Designing a minibinder against a Shouchella thioesterase

A phenylalanine stood out from a helix of the target, a thioesterase from Shouchella, right beside a β-strand whose backbone was available for pairing. That helix, the strand and a nearby loop made up the site for a 92-residue minibinder. All structures and binding effects described here were computed rather than measured, and they may be mistaken.

Target sequence: MKVPAYINEISAWEDSFTFFVPIKVRFSETDAFGHVNNTSAFIYFEHARLEFFESCGLMEDWAAISNDAIVVTADLQCNYVAQIQYGDTLQVGVKVDKIGHSSLDIHYVAKRNTDICLTGRGTVVQVDKQTGKALPFSEKVLAKLACKKTT

Starting binder: GKLLTIAEVEEILPDALESAFKEADDSGADSESYSDKVNDALNDQLGNNPFEISDNFLLQVDVSVKVEFDEDGKVASMTIKVKFKLIKKAKS

Predicted structure:
């Protein structure tokens, strides 16, 4: 496979994922030939990303109505390695590759058994809900990210 | 639980993307014009139609897409960039 620029070495990169979400491909996510629509990949990444944040305890920081901070997607990229079909069950891995002042670089892998079907990356930014400006991560949020990244 | 901003993009963005890709496919765009056709459709659906989110603010959602094809003419990668901008409403 062609290795995307955000992946230095594919084997080490793949082995670095420790958090996975099982996702079963649904019929509505496929075309007339049973192949997964290209845009469905972003749904899989988002679902897995939200589960990752929940596992870190971060949803209480970013989903609570009383909080002034929210997380927004700045970009999302998918690389298509192998075709996915209706009935496939994917293991979608999520990891934080970089923690910025107010942003996270997140990497994704979708695997069917041992085969990589998709790779991906995206940046999310914490922003102040009132001003829309980037909001630096608190030490509490950073601690949640660092603890989960090591597992 | 869902993040509020992600929930709004999640409700709008998948449908807008699917529709824009269908328009590009139906137009017969080649690999060099495909992304432009998708982005024209996205601007028609999102960028030109800011959302009302409060009495004082509109939310503009600008989405751009770059699609890259392999030597077999299949999609090799897709990159989506999203920009949110708060626009202060004019007094009425």
């Amino acid at each position: 496979m062609k290795v995307p620029a955000y992946i230095n070495e594919i084997s080490a990169w793949e082995d670095s994922f420790t958090f996975f979400v099982p996702i079963k491909v649904r019929f509505s996510e496929t075309d007339a030939f049973g192949h997964v629509n290209n845009t469905s990949a972003f749904i899989y990444f988002e679902h897995a990303r939200l589960e990752f944040f929940e596992s870190c305890g971060l949803m209480e920081d970013w989903a609570a109505i009383s909080n002034d901070a929210i997380v927004v997607t700045a970009d999302l990229q998918c690389n298509y390695v192998a075709q996915i079909q209706y009935g496939d069950t994917l293991q979608v891995g999520v990891k934080v590759d970089k923690i910025g002042h107010s942003s996270l670089d997140i990497h994704y892998v979708a695997k069917r058994n041992t085969d990589i079907c998709l790779t991906g990356r995206g940046t999310v930014v914490q922003v102040d809900k009132q001003t829309g400006k980037a909001l630096p991560f608190s030490e509490k949020v950073l601690a949640k990210l660092a603890c989960k990244k090591t597992t | 639980g869902k993040l509020l901003t992600i929930a709004e993009v999640e409700e709008i963005l998948p449908d807008a993307l699917e529709s824009a890709f269908k328009e590009a496919d139906d137009s017969g765009a080649d690999s060099e014009s495909y992304s432009d056709k998708v982005n024209d459709a996205l601007n028609d659906q999102l960028g030109n139609n800011p959302f009302e989110i409060s009495d004082n603010f509109l939310l503009q959602v600008d989405v751009s897409v770059k699609v890259e094809f392999d030597e077999d003419g299949k999609v090799a990668s897709m990159t989506i960039k999203v920009k949110f901008k708060l626009i202060k409403k004019a007094k009425s």

In the starting model, the binder's third strand paired with the target's strand through backbone hydrogen bonds to target Ala74, Leu76, Cys78 and Tyr80. Binder Met78 and Ile80 lay against the phenylalanine, target Phe42, while the binder's first helix ran alongside. Each variant was made from, and compared with, the best design up to that point, called the parent sequence. All edits refer to binder positions.

1. F57Y was predicted to be beneficial. Position 57 lay on the binder's second strand, and neither the phenylalanine nor the tyrosine kept a consistent contact with the target. The edit added a hydroxyl to the ring, but the contacts did not explain the gain. Tyr57 became part of the parent sequence.

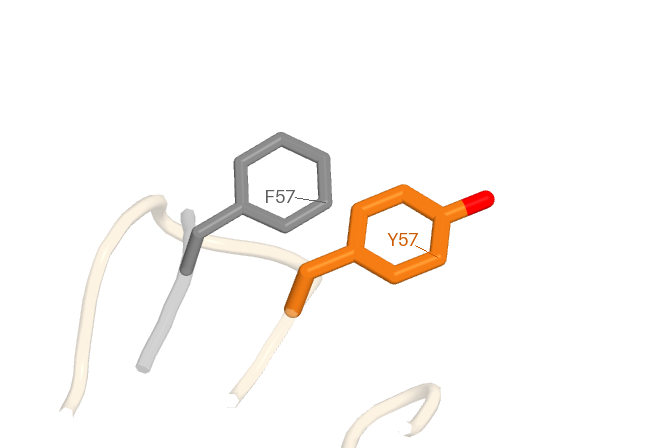
The F57Y edit, with no target residue near enough to draw; in the close-ups, the old side chain is gray, the new one orange and target residues blue. Only one of the repeated predictions is pictured each time, with dashes for its possible hydrogen bonds; the text follows the consensus of the predictions, so the two can differ.

2. I80Y and V82L together were predicted to be neutral. Both lay on the binder's pairing strand. Like the isoleucine, binder Tyr80 rested on target Phe42 and hydrogen-bonded through its backbone to Leu76, and its larger ring also reached the side of Leu76 and Thr73. Binder Leu82 reproduced the valine's contact with target Thr73 and its backbone bond to Ala74. The extra bulk brought no net advantage, and neither edit was kept.

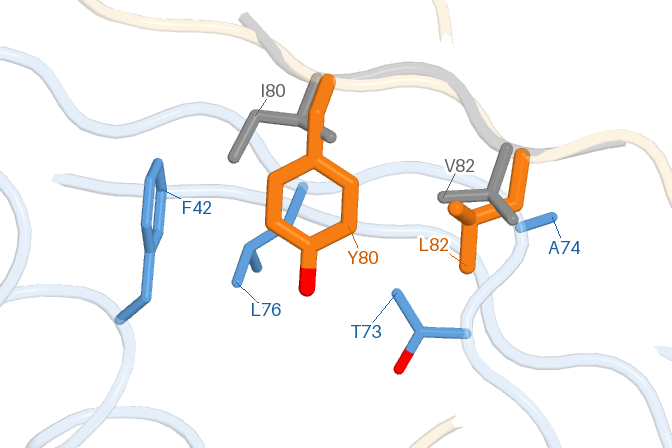
I80Y and V82L, shown with target Phe42, Thr73, Ala74 and Leu76.

3. V82T left predicted affinity essentially unchanged. Threonine has the branched shape of valine, with a hydroxyl in place of a methyl. It gave up the side-chain contact with target Thr73 but preserved the backbone bond to Ala74, which suggested that this strand position contributed mainly through its backbone. The parent sequence retained Val82.

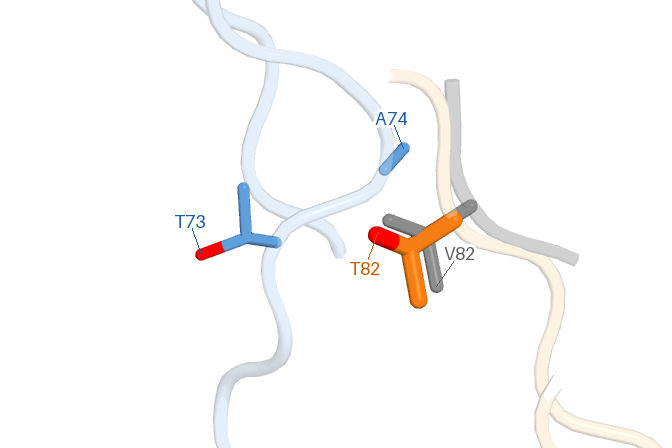
V82T beside target Thr73 and Ala74.

4. With I80W, the variant scored level with the parent sequence. The tryptophan kept the isoleucine's contact with target Phe42 and the backbone bond to Leu76, and spread over Thr73 and Leu76 as tyrosine had. The pocket evidently had room for a large ring, but filling it was not enough to improve the prediction. Ile80 stayed.

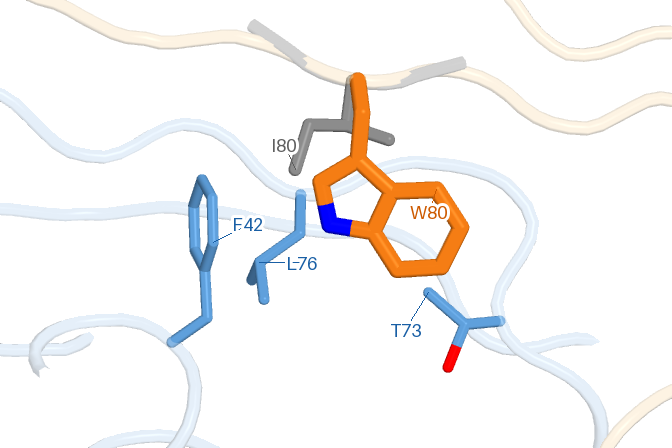
I80W among target Phe42, Thr73 and Leu76.

5. The pair F84W and L86F was predicted to boost binding. These positions lay toward the far end of the pairing strand. Binder Trp84 covered target Val72, as the phenylalanine had, and added a hydrogen bond to the backbone of Thr73, something the indole NH can offer and a phenyl ring cannot. Binder Phe86 extended the leucine's contact with target Thr131 to include Gly132. Either change could have helped, and both were carried forward.

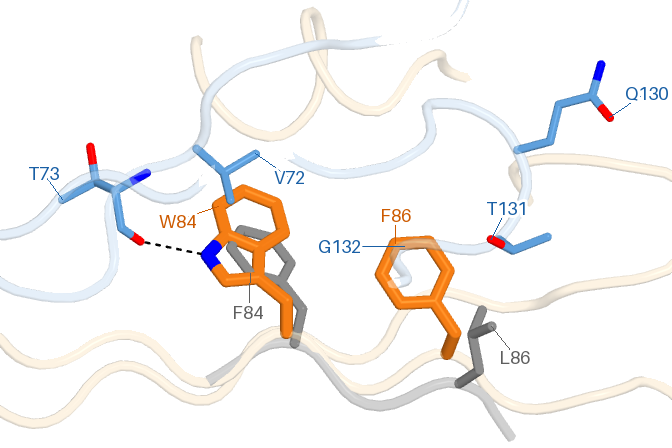
F84W and L86F, with target Val72, Thr73, Gln130, Thr131 and Gly132.

6. Predicted affinity decreased sharply with I6K and V75N. Ile6, on the binder's first helix, had nestled against target Ile70 and Lys129, whereas the lysine only grazed Trp62. Val75, in the loop before the pairing strand, had leaned on target Asn38 and Tyr80, whereas the asparagine merely brushed Tyr80 and Val81. The binder moved on the target, and although its Phe86 met target Lys129, its Glu10 lost the hydrogen bonds it made to Thr73 in the parent sequence. Placing polar groups at these nonpolar contacts probably loosened the fit, though the blame could not be divided. Both edits were discarded.

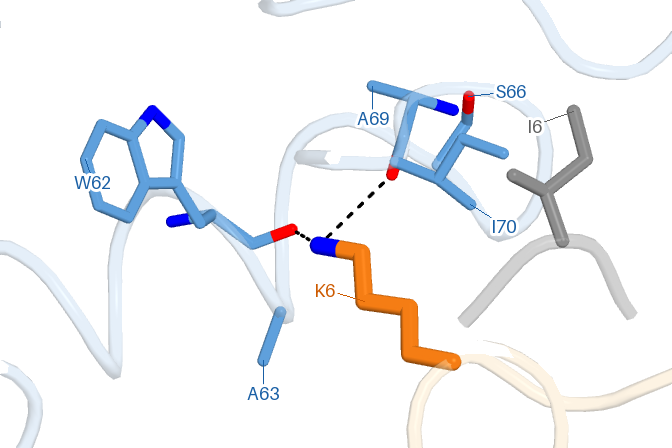
I6K, with the old binder overlaid on the new pose near target Trp62, Ala63, Ser66, Ala69 and Ile70.

7. K81P combined with F86S was predicted to be deleterious. On the pairing strand, binder Pro81 was as marginal to target Ala74 and Asp75 as the lysine had been, while Ser86 lost the phenylalanine's hold on Thr131 and Gly132. The binder shifted, and its Glu10 lost the bond to the backbone of target Thr73 and came up against the like-charged Glu46. Proline lacks a backbone NH and fits poorly in strands, and serine offers little surface for packing, so either could have been responsible. Neither was retained.

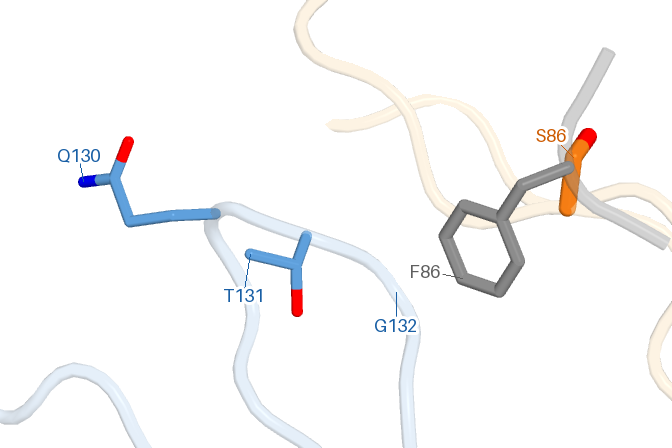
F86S next to target Gln130, Thr131 and Gly132.

8. V75I made no appreciable difference to predicted binding. In this binder loop, isoleucine touched the same target residues as valine, Asn38 and Tyr80. Both side chains are branched and nonpolar, and the additional carbon appeared to be tolerated without finding anything new to do. Val75 remained in the parent sequence.

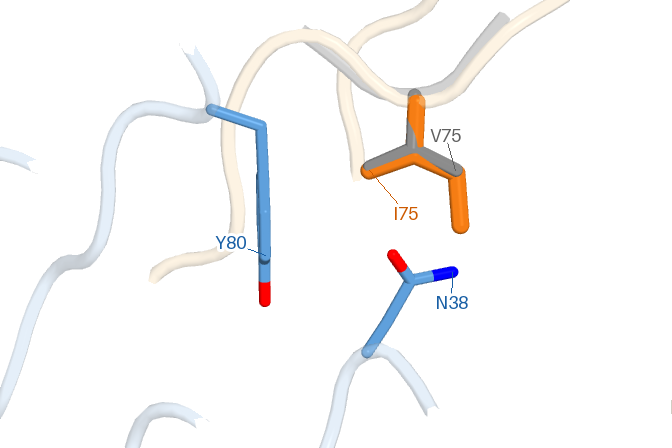
V75I alongside target Asn38 and Tyr80.

9. E10L was predicted to diminish binding. From the binder's first helix, Glu10 had hydrogen-bonded to both the backbone and the side chain of target Thr73. Leucine cannot make such bonds with its side chain and found no lasting contact to replace them. The glutamate had sat close to target Glu46 in the starting model, but its bonds to Thr73 apparently outweighed any repulsion. Glu10 was kept.

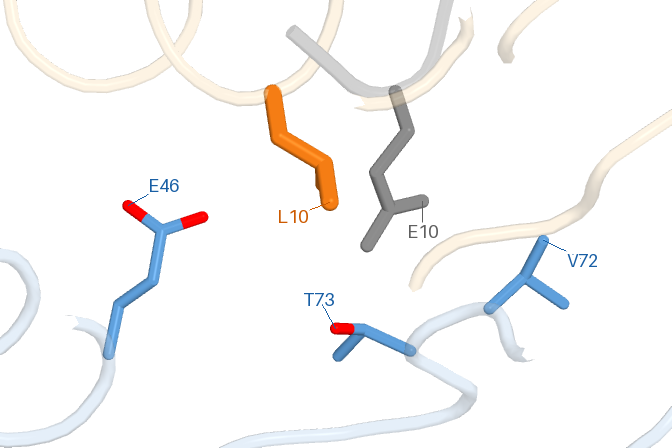
E10L near target Glu46, Val72 and Thr73.

10. The F21Y variant scored far below the parent sequence. Phe21, further along the binder's first helix, had rested on target Thr39. The tyrosine lay against Asn38 instead, and the binder settled differently, with its Leu17 now on Thr39. Losses ran along the interface: binder Met78 left target Asn38, Ile6 left Lys129 and Phe86 left Thr131. The likely reading was that this spot fitted a plain phenyl ring too closely to accept an added hydroxyl. The edit was dropped.

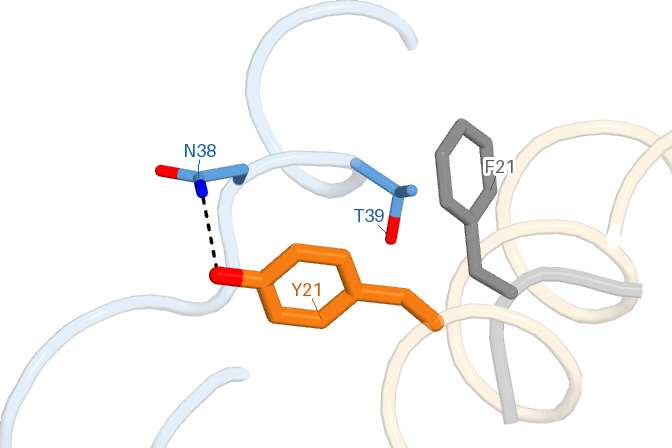
F21Y with target Asn38 and Thr39.

11. F21L and M78K together brought a large decrease in predicted affinity. Binder Leu21 also contacted target Asn38 in place of Thr39. Met78, on the pairing strand, had fitted among target Asn38, Thr39, Phe42 and Tyr80. The lysine hydrogen-bonded to Asn38 and touched Tyr80, but lost Thr39 and Phe42, and its backbone paired with target Tyr80 instead of Cys78. The binder thus took a different pose, with the strands out of their former register. Burying a charge where methionine had been was plausibly costly, though the smaller residue at 21 may also have contributed. The parent sequence stood.

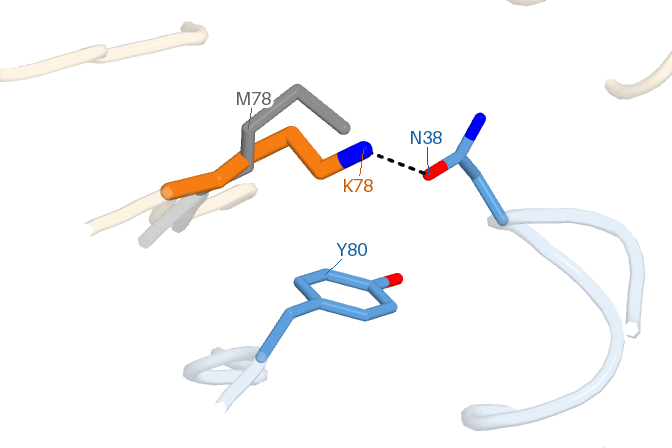
M78K, with the old binder superimposed on the new pose beside target Asn38 and Tyr80.

12. Y57L with A76E was predicted to be neutral. On the second strand, binder Tyr57 had only skimmed target Gln130, and the leucine made contact with Thr131. At the start of the pairing strand, binder Glu76 kept the alanine's backbone bond to target Tyr80 and added a salt bridge to Lys2. Exposed salt bridges often yield little because water competes for the charges, although opposing effects of the edits could not be excluded. Neither was adopted.

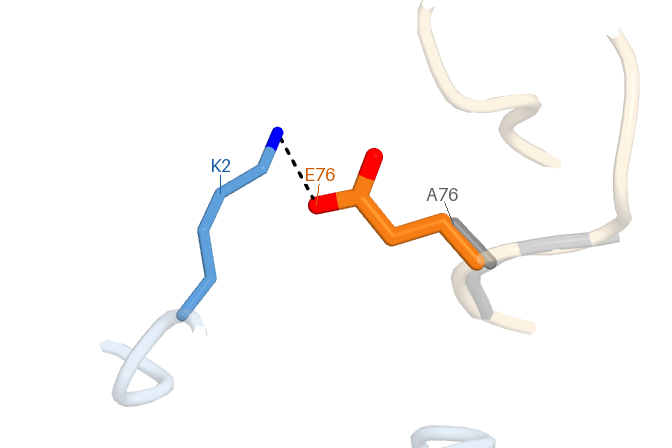
A76E and target Lys2.

13. For I80V, predicted affinity was about that of the parent sequence. The shorter side chain still reached target Phe42, and the backbone bond to Leu76 persisted. Elsewhere, binder Glu10 drew close to the like-charged target Glu46. Together with the tryptophan variant, this indicated that position 80 accepted hydrophobic residues of quite different sizes. The edit was not kept.

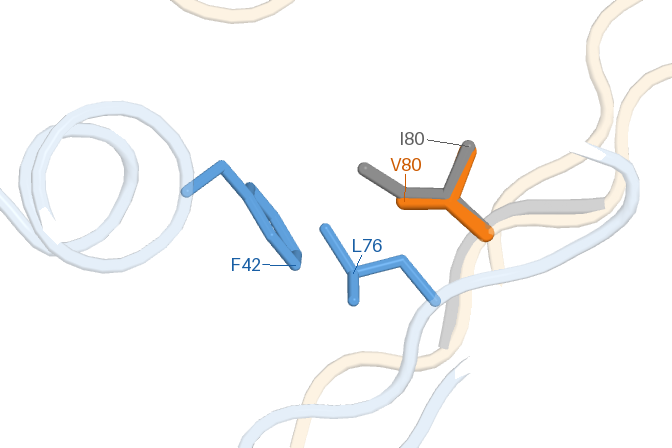
I80V facing target Phe42 and Leu76.

14. Predicted affinity increased with I80Y and F86T. Binder Tyr80 kept the isoleucine's interactions, added packing against target Thr73 and Leu76, and hydrogen-bonded to Glu46, a bond absent in variant 2. Binder Thr86 gave up the phenylalanine's contact with target Gly132, but stayed against Thr131 and hydrogen-bonded to its backbone. Binder Glu10 also gained contact with target Val72, and Lys81 with Asp75. Each new side chain combined packing with a well-placed hydroxyl, a plausible source of the gain, but neither edit was tested alone. Both entered the parent sequence.

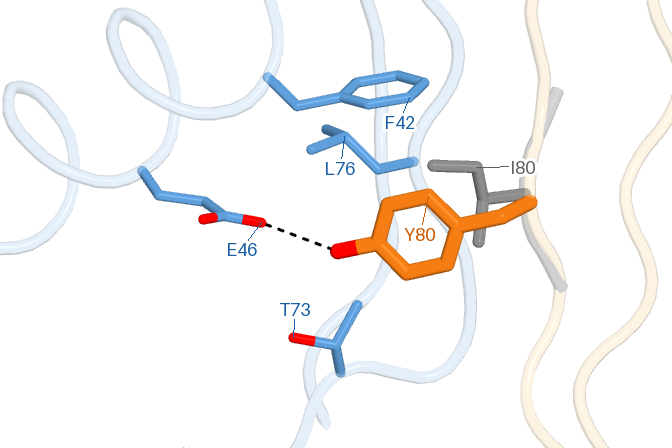
I80Y surrounded by target Phe42, Glu46, Thr73 and Leu76.

15. E10L together with E18A was predicted to be strongly deleterious. In the first helix, binder Leu10 lost the glutamate's bonds to target Thr73 and its contact with Val72, only brushing Glu46 and Thr73. Position 18 hardly met target Thr39 as either glutamate or alanine. The binder slid, so that its Ile53 replaced Ile6 against target Ile70 and Lys129, and its Met78 lost Thr39. This agreed with variant 9, but the larger drop could have reflected E18A or the changed parent sequence. Both edits were rejected.

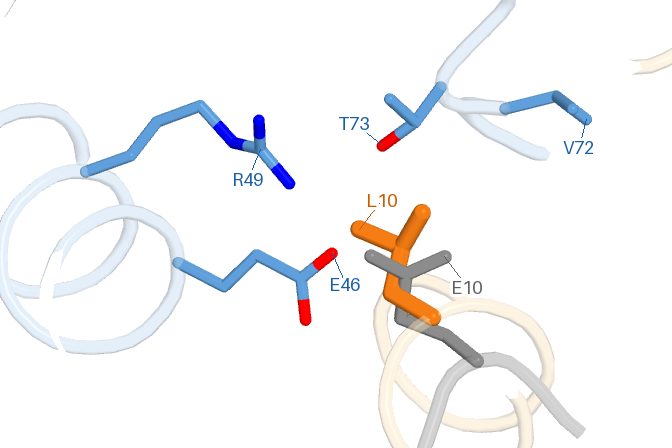
E10L, with the old binder laid over the new pose near target Glu46, Arg49, Val72 and Thr73.

16. The I6Y variant scored below the parent sequence. On the first helix, the tyrosine touched target Ile70 and Lys129 just as isoleucine had, and binder Tyr57 gained contact with Gln130. However, binder Glu10 left target Val72 and approached Glu46, while binder Tyr80 lost its hydrogen bond to Glu46. The bulkier ring may have nudged the helix enough to disturb these polar interactions. Ile6 was retained.

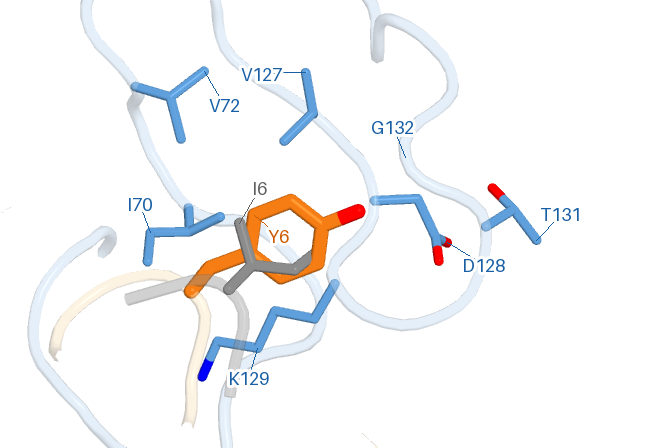
I6Y, with target Ile70, Val72, Lys129 and Thr131 among the residues drawn.

The best design overall was variant 14, which differed from the start by F57Y, I80Y, F84W and L86T. It was predicted to bind far better than the starting binder, and its interface was modelled with confidence.

Final binder: GKLLTIAEVEEILPDALESAFKEADDSGADSESYSDKVNDALNDQLGNNPFEISDNYLLQVDVSVKVEFDEDGKVASMTYKVKWKTIKKAKS

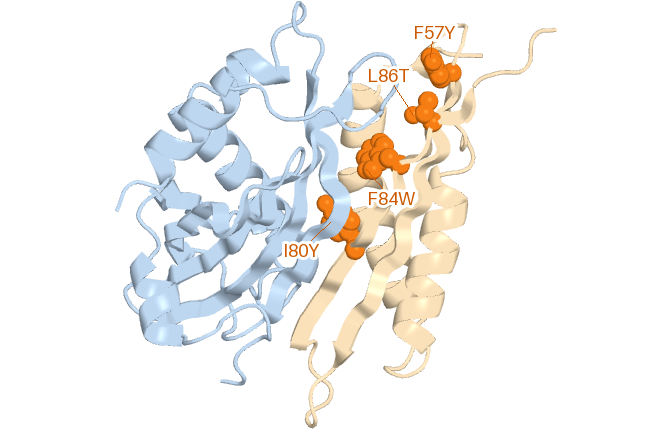
The whole final complex, with the target in pale blue, the binder in pale orange and the side chains that differ from the start as orange spheres.

The predictions favored a binder whose strand paired, through positions 76, 78, 80 and 82, with target Tyr80, Cys78, Leu76 and Ala74. Around that strand they favored Met78 against target Phe42, a plain phenyl ring at 21 on Thr39, isoleucine at 6 by Ile70 and Lys129, and a branched nonpolar residue at 75 by Asn38 and Tyr80. Position 80 accepted small or large hydrophobic side chains, and position 82 was similarly forgiving.

The favored polar groups had specific partners. Binder Glu10 bonded to target Thr73, and, with individual credit less certain, Trp84 bonded to the backbone of Thr73, Tyr80 to Glu46 and Thr86 to the backbone of Thr131. Tyr57, which lay against target Thr131 in the final model, was preferred to phenylalanine for unclear reasons. The predictions argued against replacing Glu10 with leucine or placing tyrosine at 6 or 21. On evidence from paired edits only, they also cautioned against lysine at 6 or 78, asparagine at 75, leucine at 21, alanine at 18, proline at 81 and serine at 86.